# Mutational analysis of a nanobody against an XRE family regulator

A leucine at the end of a helix, contacted by all three complementarity-determining regions (CDRs) of the starting nanobody, marked the site on the target, an XRE family transcriptional regulator from Nonomuraea.

Target sequence: MAHNVKLRRDEFADQAAALGLDSQSAQARAIGVHVSIHNRVITGKTKDLSGPYVIGILRLLGDDTVREQIEALFDVDEQVAS

Starting nanobody: QVQLQESGGGLVQAGGSLRLSCAASGSFRSLLVMGWYRQAPGKQRELVAHSYINGYTIYADSVKGRFTISRDNAKNTVYLQMNSLKPEDTAVYYCNAVAQIRLLVLGKYWGQGTQVTVSS

Co-folded model of the target and the binder:
């Protein structure tokens, strides 16, 4: 049985506001994805979440154990500034 | 539940440097954001810098290139290195943290503030 993964957009919005991430652009940068990818997710226009998007969310909002497991199981390349 | 203790404020001449520290203690799962705000007399409190737990940082335009935020997650401590200080940087600097208390439950916490005074 396959599963679709969707973001709970209202919960994300509450978390982002609490972190001071008040624009889609700021949110996308903090997640580490292009703003167009993030816009499609939060407006309900994407069918599935990409691995980099889910990892970016968990690295930003997860607890230490989740971040440690991500680093142990995956190679995550950070976006180069500029 | 979370206590923030600032240190490192003081009086310095224009062009000088200061380093602020803020240590977090108490009960929390993670410190998702640590940062600094400042408030000058008669002005609203304004963001200076945020350090997100994943390494992302934000700076106010007025301090970019002069201030550097960093954190030591093992010590639950955030630092603000302030270089090329100007009289306009004179303010009370407040440590701020957004902590995950329980899964998906966030709390915001403030230190009591440390005075930075930059003389001309």
């Amino acid at each position: 049985m396959a599963h679709n993964v969707k973001l709970r957009r209202d919960e994300f919005a509450d978390q982002a506001a609490a972190l001071g991430l008040d624009s889609q652009s700021a949110q996308a940068r903090a997640i580490g994805v292009h703003v167009s990818i993030h816009n499609r997710v939060i407006t309900g226009k994407t069918k599935d979440l990409s691995g980099p998007y889910v990892i970016g969310i968990l690295r930003l909002l997860g607890d230490d154990t989740v971040r440690e497991q991500i680093e142990a199981l995956f190679d995550v390349d950070e976006q180069v500034a500029s | 539940q979370v206590q923030l203790q600032e240190s490192g404020g003081g009086l310095v001449q224009a062009g000088g440097s200061l380093r602020l520290s803020c240590a977090a203690s108490g009960s929390f799962r993670s410190l998702l954001v640590m940062g600094w705000y400042r408030q000058a007399p008669g002005k609203q409190r304004e963001l200076v810098a945020h350090s997100y737990i994943n390494g992302y940082t934000i700076y106010a335009d007025s301090v970019k290139g002069r201030f550097t935020i960093s954190r030591d997650n093992a010590k639950n401590t955030v630092y603000l290195q302030m270089n090329s200080l100007k009289p306009e940087d004179t303010a009370v600097y407040y440590c701020n943290a957004v902590a995950q208390i329980r899964l998906l439950v966030l709390g915001k916490y403030w230190g009591q503030g440390t005075q930075v005074t930059v003389s001309s």

Numbering is sequential along each chain and follows no antibody scheme. The leucine, target Leu19, lay against binder Leu32, Val33, Tyr52 and Val98. CDR3 also ran along target Glu11, Gln15 and Ala18, CDR2 reached target Arg29, Ala30, Arg59 and Leu60, and CDR1 approached a charged patch comprising target Asp63, Asp64 and Arg67. All structures and changes in binding were computed, and none was measured experimentally. Each design was compared with its parent sequence, the best obtained up to that point.

1. S30D/I58T was predicted to be damaging. In CDR1, Ser30 had only grazed the target, whereas Asp30 packed against target Asp63 and formed a salt bridge with Arg67. Its carboxylate also lay near target Asp64, where repulsion may have outweighed that gain. In CDR2, Thr58 lost the marginal contact of Ile58 with target Leu21. Neither mutation was kept.

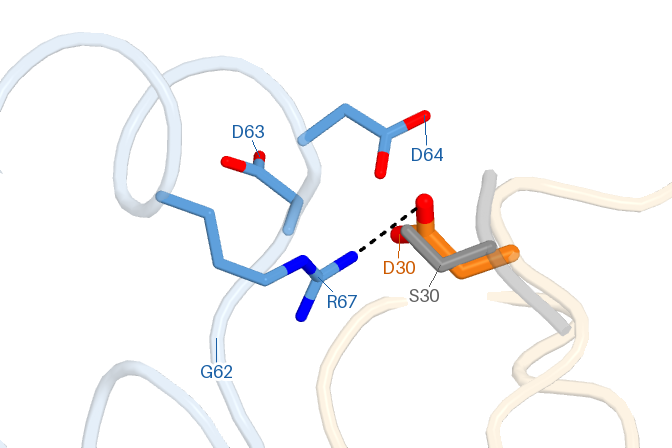
S30D beside target Asp63, Asp64 and Arg67, with the old side chain in gray, the new one in orange and target residues in blue. Throughout, dashed lines are the polar contacts of just the one model drawn; a bond that most other predictions lack is treated as absent in the text.

2. With V33L/V98R, predicted affinity was higher, and this design became the parent sequence. Both new side chains still packed against target Leu19, and Arg98, long enough to combine aliphatic packing with a polar contact, added a hydrogen bond to the backbone of target Ala18. Binder Leu106 gained contact with Ala18, while binder Leu32 lost Leu19. The new bond or the larger leucine could have accounted for the improvement.

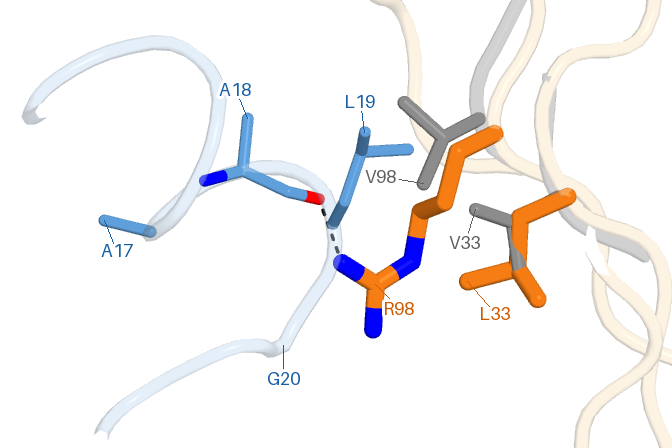
V98R and V33L with target Ala18, Leu19 and Gly20.

3. Y52S/R98M lowered predicted affinity sharply. Binder Tyr52 had rested against target Leu19, Leu21 and Leu60 while hydrogen bonding to the Leu19 backbone. Serine is too short to cover these leucines, and methionine cannot donate the bond that Arg98 made to target Ala18. The variant could not be placed reliably on the target, so these losses were inferred from the parent.

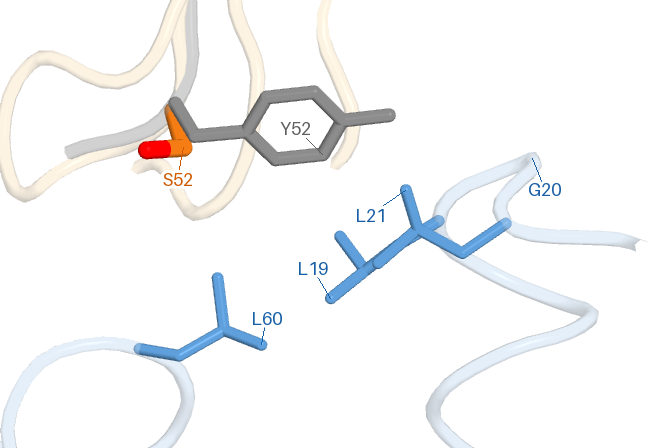
Y52S laid onto the parent's pose, near target Leu19, Leu21 and Leu60.

4. Y52N/N54F was predicted to be severely damaging, and no dependable complex emerged. Asparagine at binder position 52 offered little nonpolar surface to the target leucines. Binder Asn54 had hydrogen bonded to the backbone of target Ala30 and packed against Arg59 and Leu60; phenylalanine lacks a side-chain donor and may also have been too bulky there.

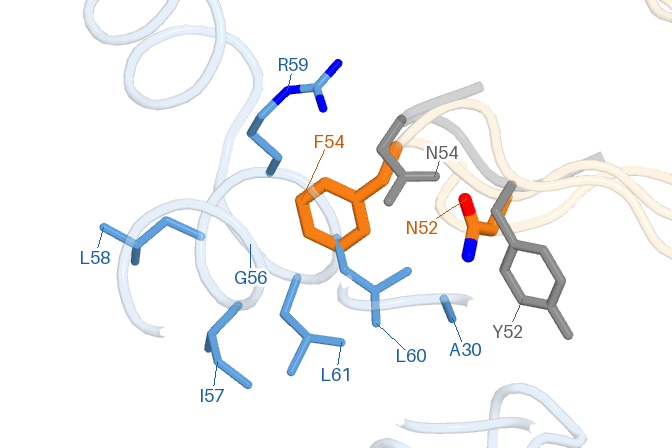
Y52N and N54F superimposed on the parent's pose, with target Ala30, Arg59 and Leu60.

5. For Y52F/L106T, predicted affinity was much lower. Phenylalanine preserved the ring of binder Tyr52 but removed the hydroxyl able to bond with the backbone of target Leu19. Threonine shortened a CDR3 side chain that had covered target Ala18 and Leu19. The ring alone may have been insufficient, although the second mutation and an uncertain binding geometry left this unproven.

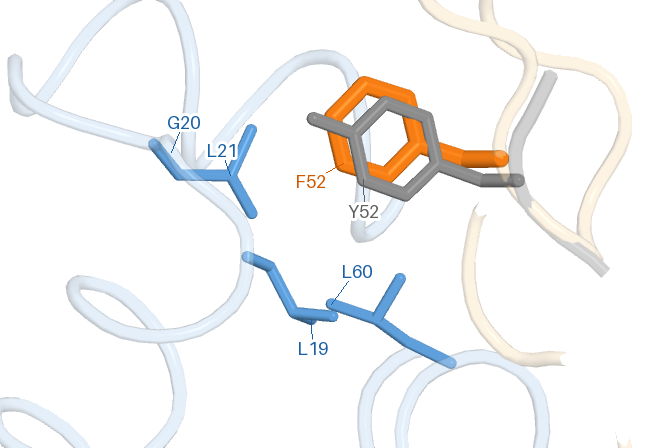
Y52F among target Leu19, Gly20, Leu21 and Leu60.

6. N54E/R98F caused a large fall in predicted affinity. Neither glutamate nor phenylalanine could donate the hydrogen bonds that binder Asn54 and Arg98 had made to the backbone of target Ala30 and Ala18, respectively. Any attraction between Glu54 and target Arg59 apparently failed to compensate, though no trustworthy structure was available to inspect.

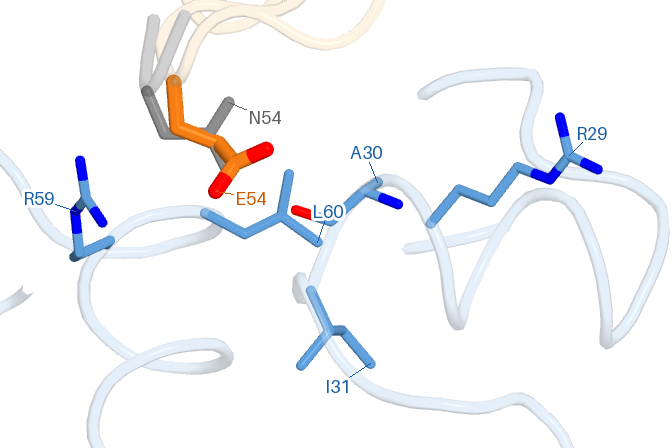
N54E near target Arg29, Ala30, Arg59 and Leu60.

7. N54P/R98L was predicted to be highly damaging, leaving the binding mode unresolved. The same two donors to the target backbone were removed, and proline may additionally have distorted CDR2. Leucine could in principle still pack against target Leu19, but had no counterpart to the polar tip of arginine.

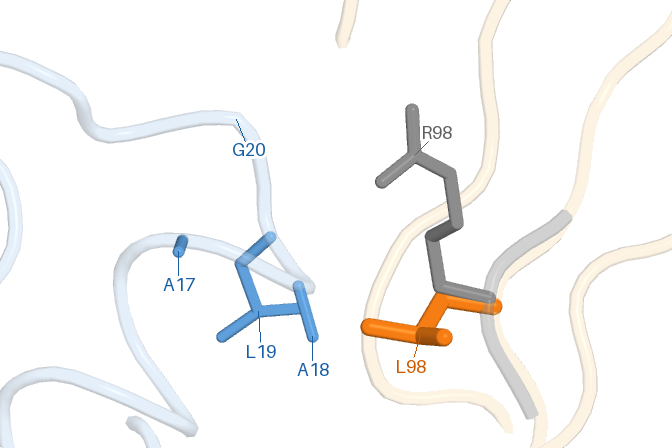
R98L laid onto the parent's pose, beside target Ala18 and Leu19.

8. Predicted affinity was far lower for L32F/I53A. In the parent sequence, binder Leu32 contacted target Leu61, and binder Ile53 lay against target Arg67. A rigid ring may have crowded the first site, while alanine probably could not reach the second. The modelled complex was too uncertain to distinguish these explanations.

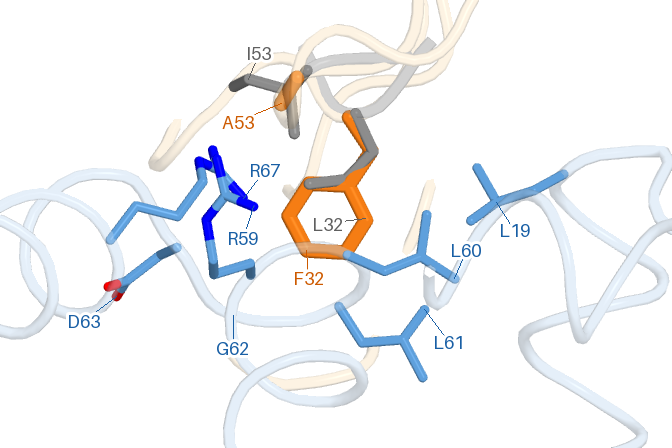
L32F and I53A with target Leu19, Leu61 and Arg67.

9. S30Y/Y56F reduced predicted affinity. In the current parent, binder Ser30 hydrogen bonded to target Asp64 and Arg67. Tyr30 instead packed against Asp63 and Asp64 and bonded to the Asp64 backbone, while binder Leu32 lost contact with target Leu61. Because Phe56 preserved the packing against target Arg29 and Ala30, disturbance of CDR1 seemed the likelier cause.

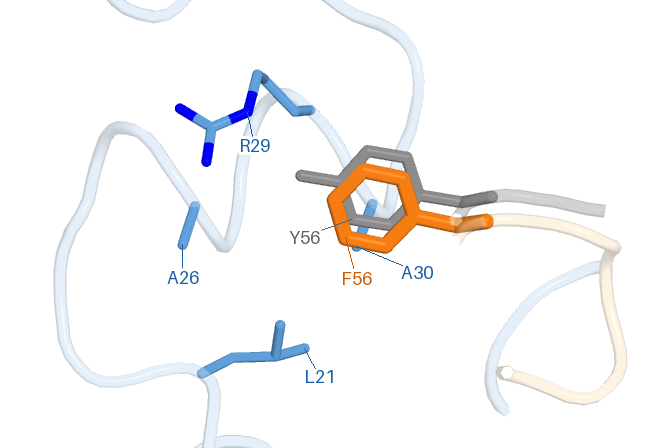
Y56F alongside target Arg29 and Ala30.

10. The CDR3 pair L104H/L106S was predicted to be damaging. Leu104 had packed against target Gln15 and bonded to it through its own backbone, and Leu106 had covered target Ala18 and Leu19. Neither polar replacement maintained a contact, suggesting that this stretch had loosened from the helix. Binder Leu32 also lost target Leu61, and new packing by binder Ser30 and Arg98 did not make up the difference.

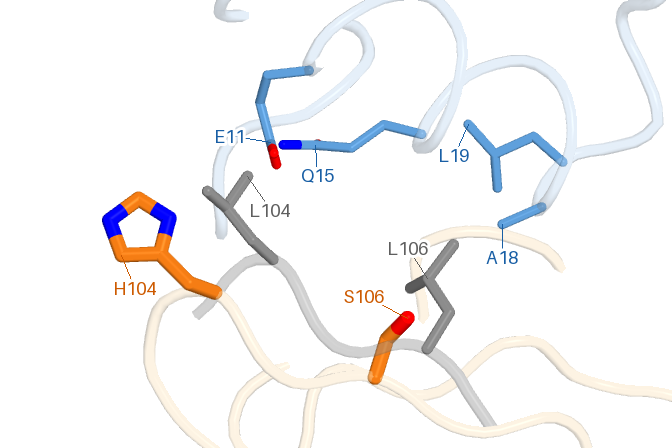
L104H and L106S along target Glu11, Gln15, Ala18 and Leu19.

11. L33V/R98W gave a much lower predicted affinity. Val33 still touched target Leu19, and Trp98 retained the hydrogen bond to the backbone of target Ala18 while packing against both residues. Only the contact between binder Leu106 and Ala18 disappeared, so the contacts did not explain the size of the decline.

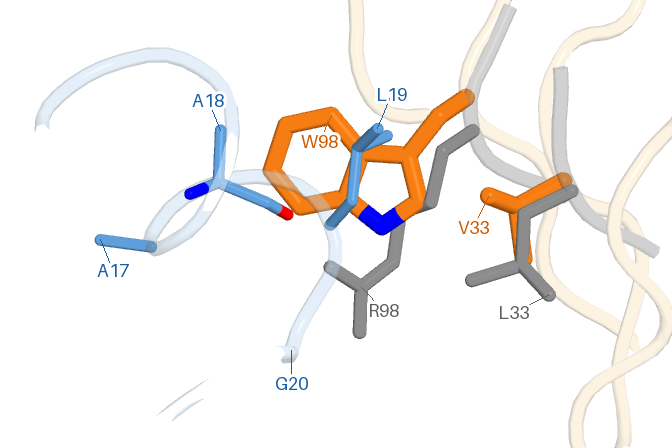
R98W and L33V beside target Ala18 and Leu19.

12. S30N/Y56H was predicted to be strongly damaging, and the nanobody had no well-defined placement. Asparagine may have fitted poorly where the smaller Ser30 had bonded to target Asp64 and Arg67. Histidine, in turn, offered a smaller and more polar ring than Tyr56 for packing against target Arg29 and Ala30. Either mutation could have been responsible.

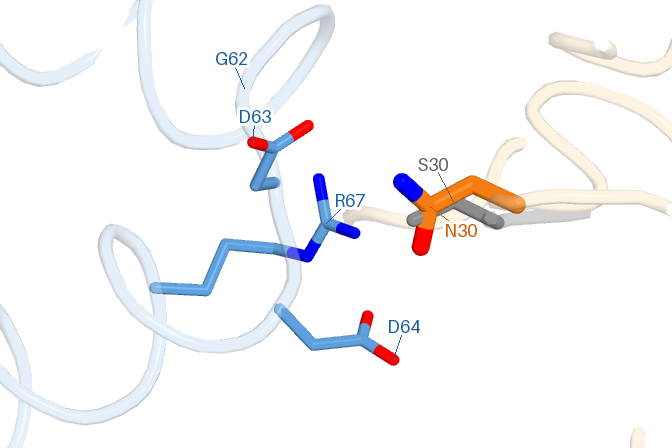
S30N facing target Asp63, Asp64 and Arg67.

13. With S30F/L106I, predicted affinity was lower. Phe30 exchanged the serine's hydrogen bonds for packing against target Gly62 and Asp63. Ile106 kept target Ala18 and Leu19 and added Gln15, and binder Leu32 regained Leu19. With packing on the helix preserved, the large nonpolar ring beside the charged patch was the more plausible liability.

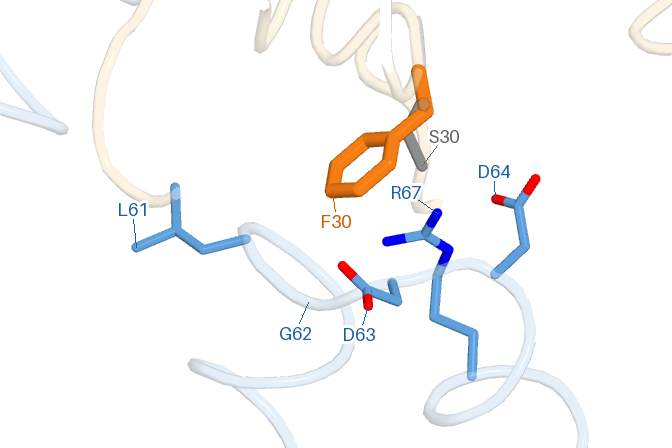
S30F next to target Gly62, Asp63, Asp64 and Arg67.

14. S30V/L32M was also predicted to be damaging. Val30 touched target Asp63, but its branched, nonpolar side chain could not bond to Asp64 or Arg67. Met32 reached target Leu19 as well as Leu61. This broader contact may have been offset by a poor fit of valine, although the two effects were not separated.

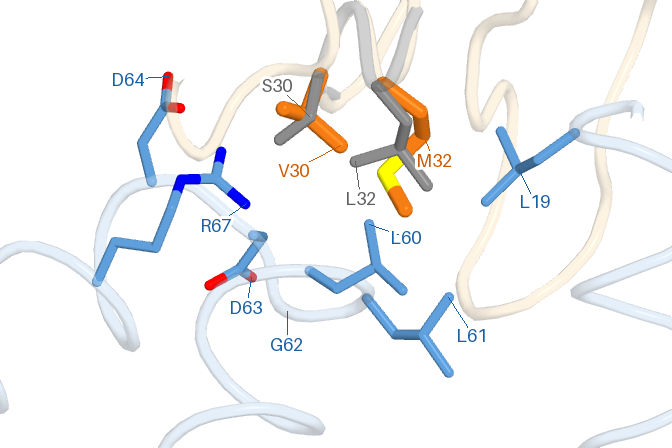
L32M and S30V with target Leu19, Leu61, Asp63 and Asp64.

15. L104T/L106I was predicted to be advantageous and became the parent sequence. Thr104 gave up the leucine's contacts with target Gln15 and packed against Glu11. Ile106 now lay against target Gln15 and Ala18 instead of Ala18 and Leu19, while binder Leu32 regained Leu19. The two β-branched residues may have matched the helix surface better, keeping a hold that histidine and serine had lost.

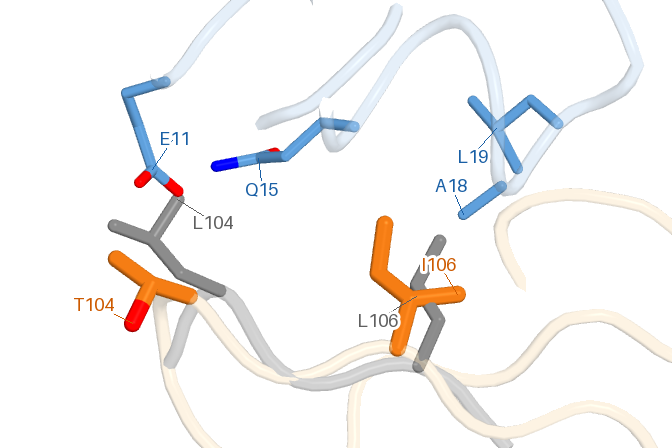
L106I and L104T along target Glu11, Gln15, Ala18 and Leu19.

16. S30G/Q100K raised predicted affinity, and both mutations were retained. Lys100 kept the glutamine's hydrogen bond to the backbone of target Leu61 and added a salt bridge with Asp63. Gly30 surrendered the serine's bonds to target Asp64 and Arg67, but neighbouring binder Arg29 gained packing against Asp63 and a main-chain hydrogen bond to the Asp64 backbone. Binder Asn54 lost contact with target Leu60. The added positive charge, a closer approach of CDR1 permitted by glycine, or both may have helped.

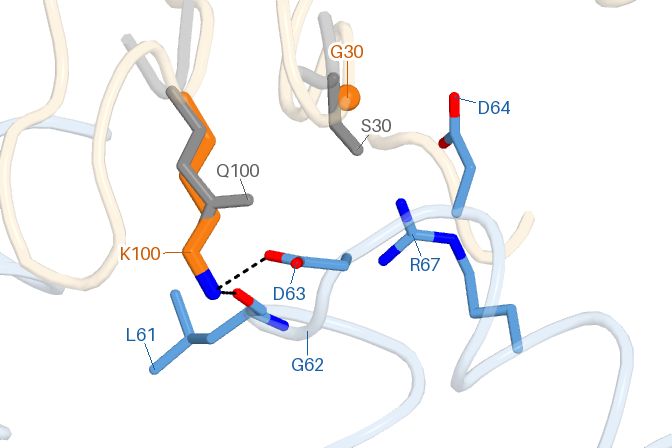
S30G and Q100K with target Leu61, Asp63, Asp64 and Arg67.

Design 16 was the best overall. It carried S30G/V33L/V98R/Q100K/L104T/L106I, its interface was modelled with confidence, and its predicted affinity was far higher than that of the starting nanobody.

Final sequence: QVQLQESGGGLVQAGGSLRLSCAASGSFRGLLLMGWYRQAPGKQRELVAHSYINGYTIYADSVKGRFTISRDNAKNTVYLQMNSLKPEDTAVYYCNARAKIRLTVIGKYWGQGTQVTVSS

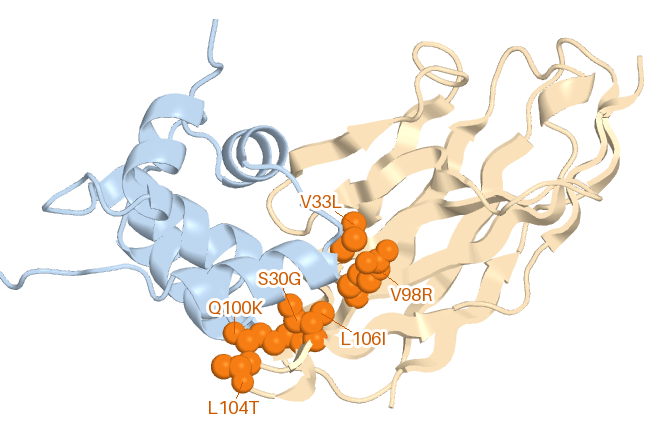
The final complex, with the target in pale blue, the binder in pale orange and side chains that differ from the start as orange spheres.

The predictions favored a binder that surrounded target Leu19 with nonpolar surface while hydrogen bonding to the target backbone. Binder Leu32, Leu33 and Ile106 supplied aliphatic packing, Tyr52 and Arg98 combined packing with bonds to target Leu19 and Ala18, and Asn54 bonded to target Ala30. At the margins, binder Ile53 lay against target Arg67, Tyr56 against target Arg29 and Ala30, and Thr104 against target Glu11. Target Asp63 was best met by positive charge, supplied by binder Arg29 and Lys100, with a small glycine or serine at binder position 30.

The predictions disfavored designs with larger or acidic residues at binder position 30, aromatic residues at 32 or 98, or a short polar residue at 106. Every design that replaced Tyr52, Asn54 or Arg98 had much lower predicted affinity. Because mutations were made in pairs, these individual preferences remained inferences, but together they argued against giving up side chains that both packed against this target and bonded to its backbone.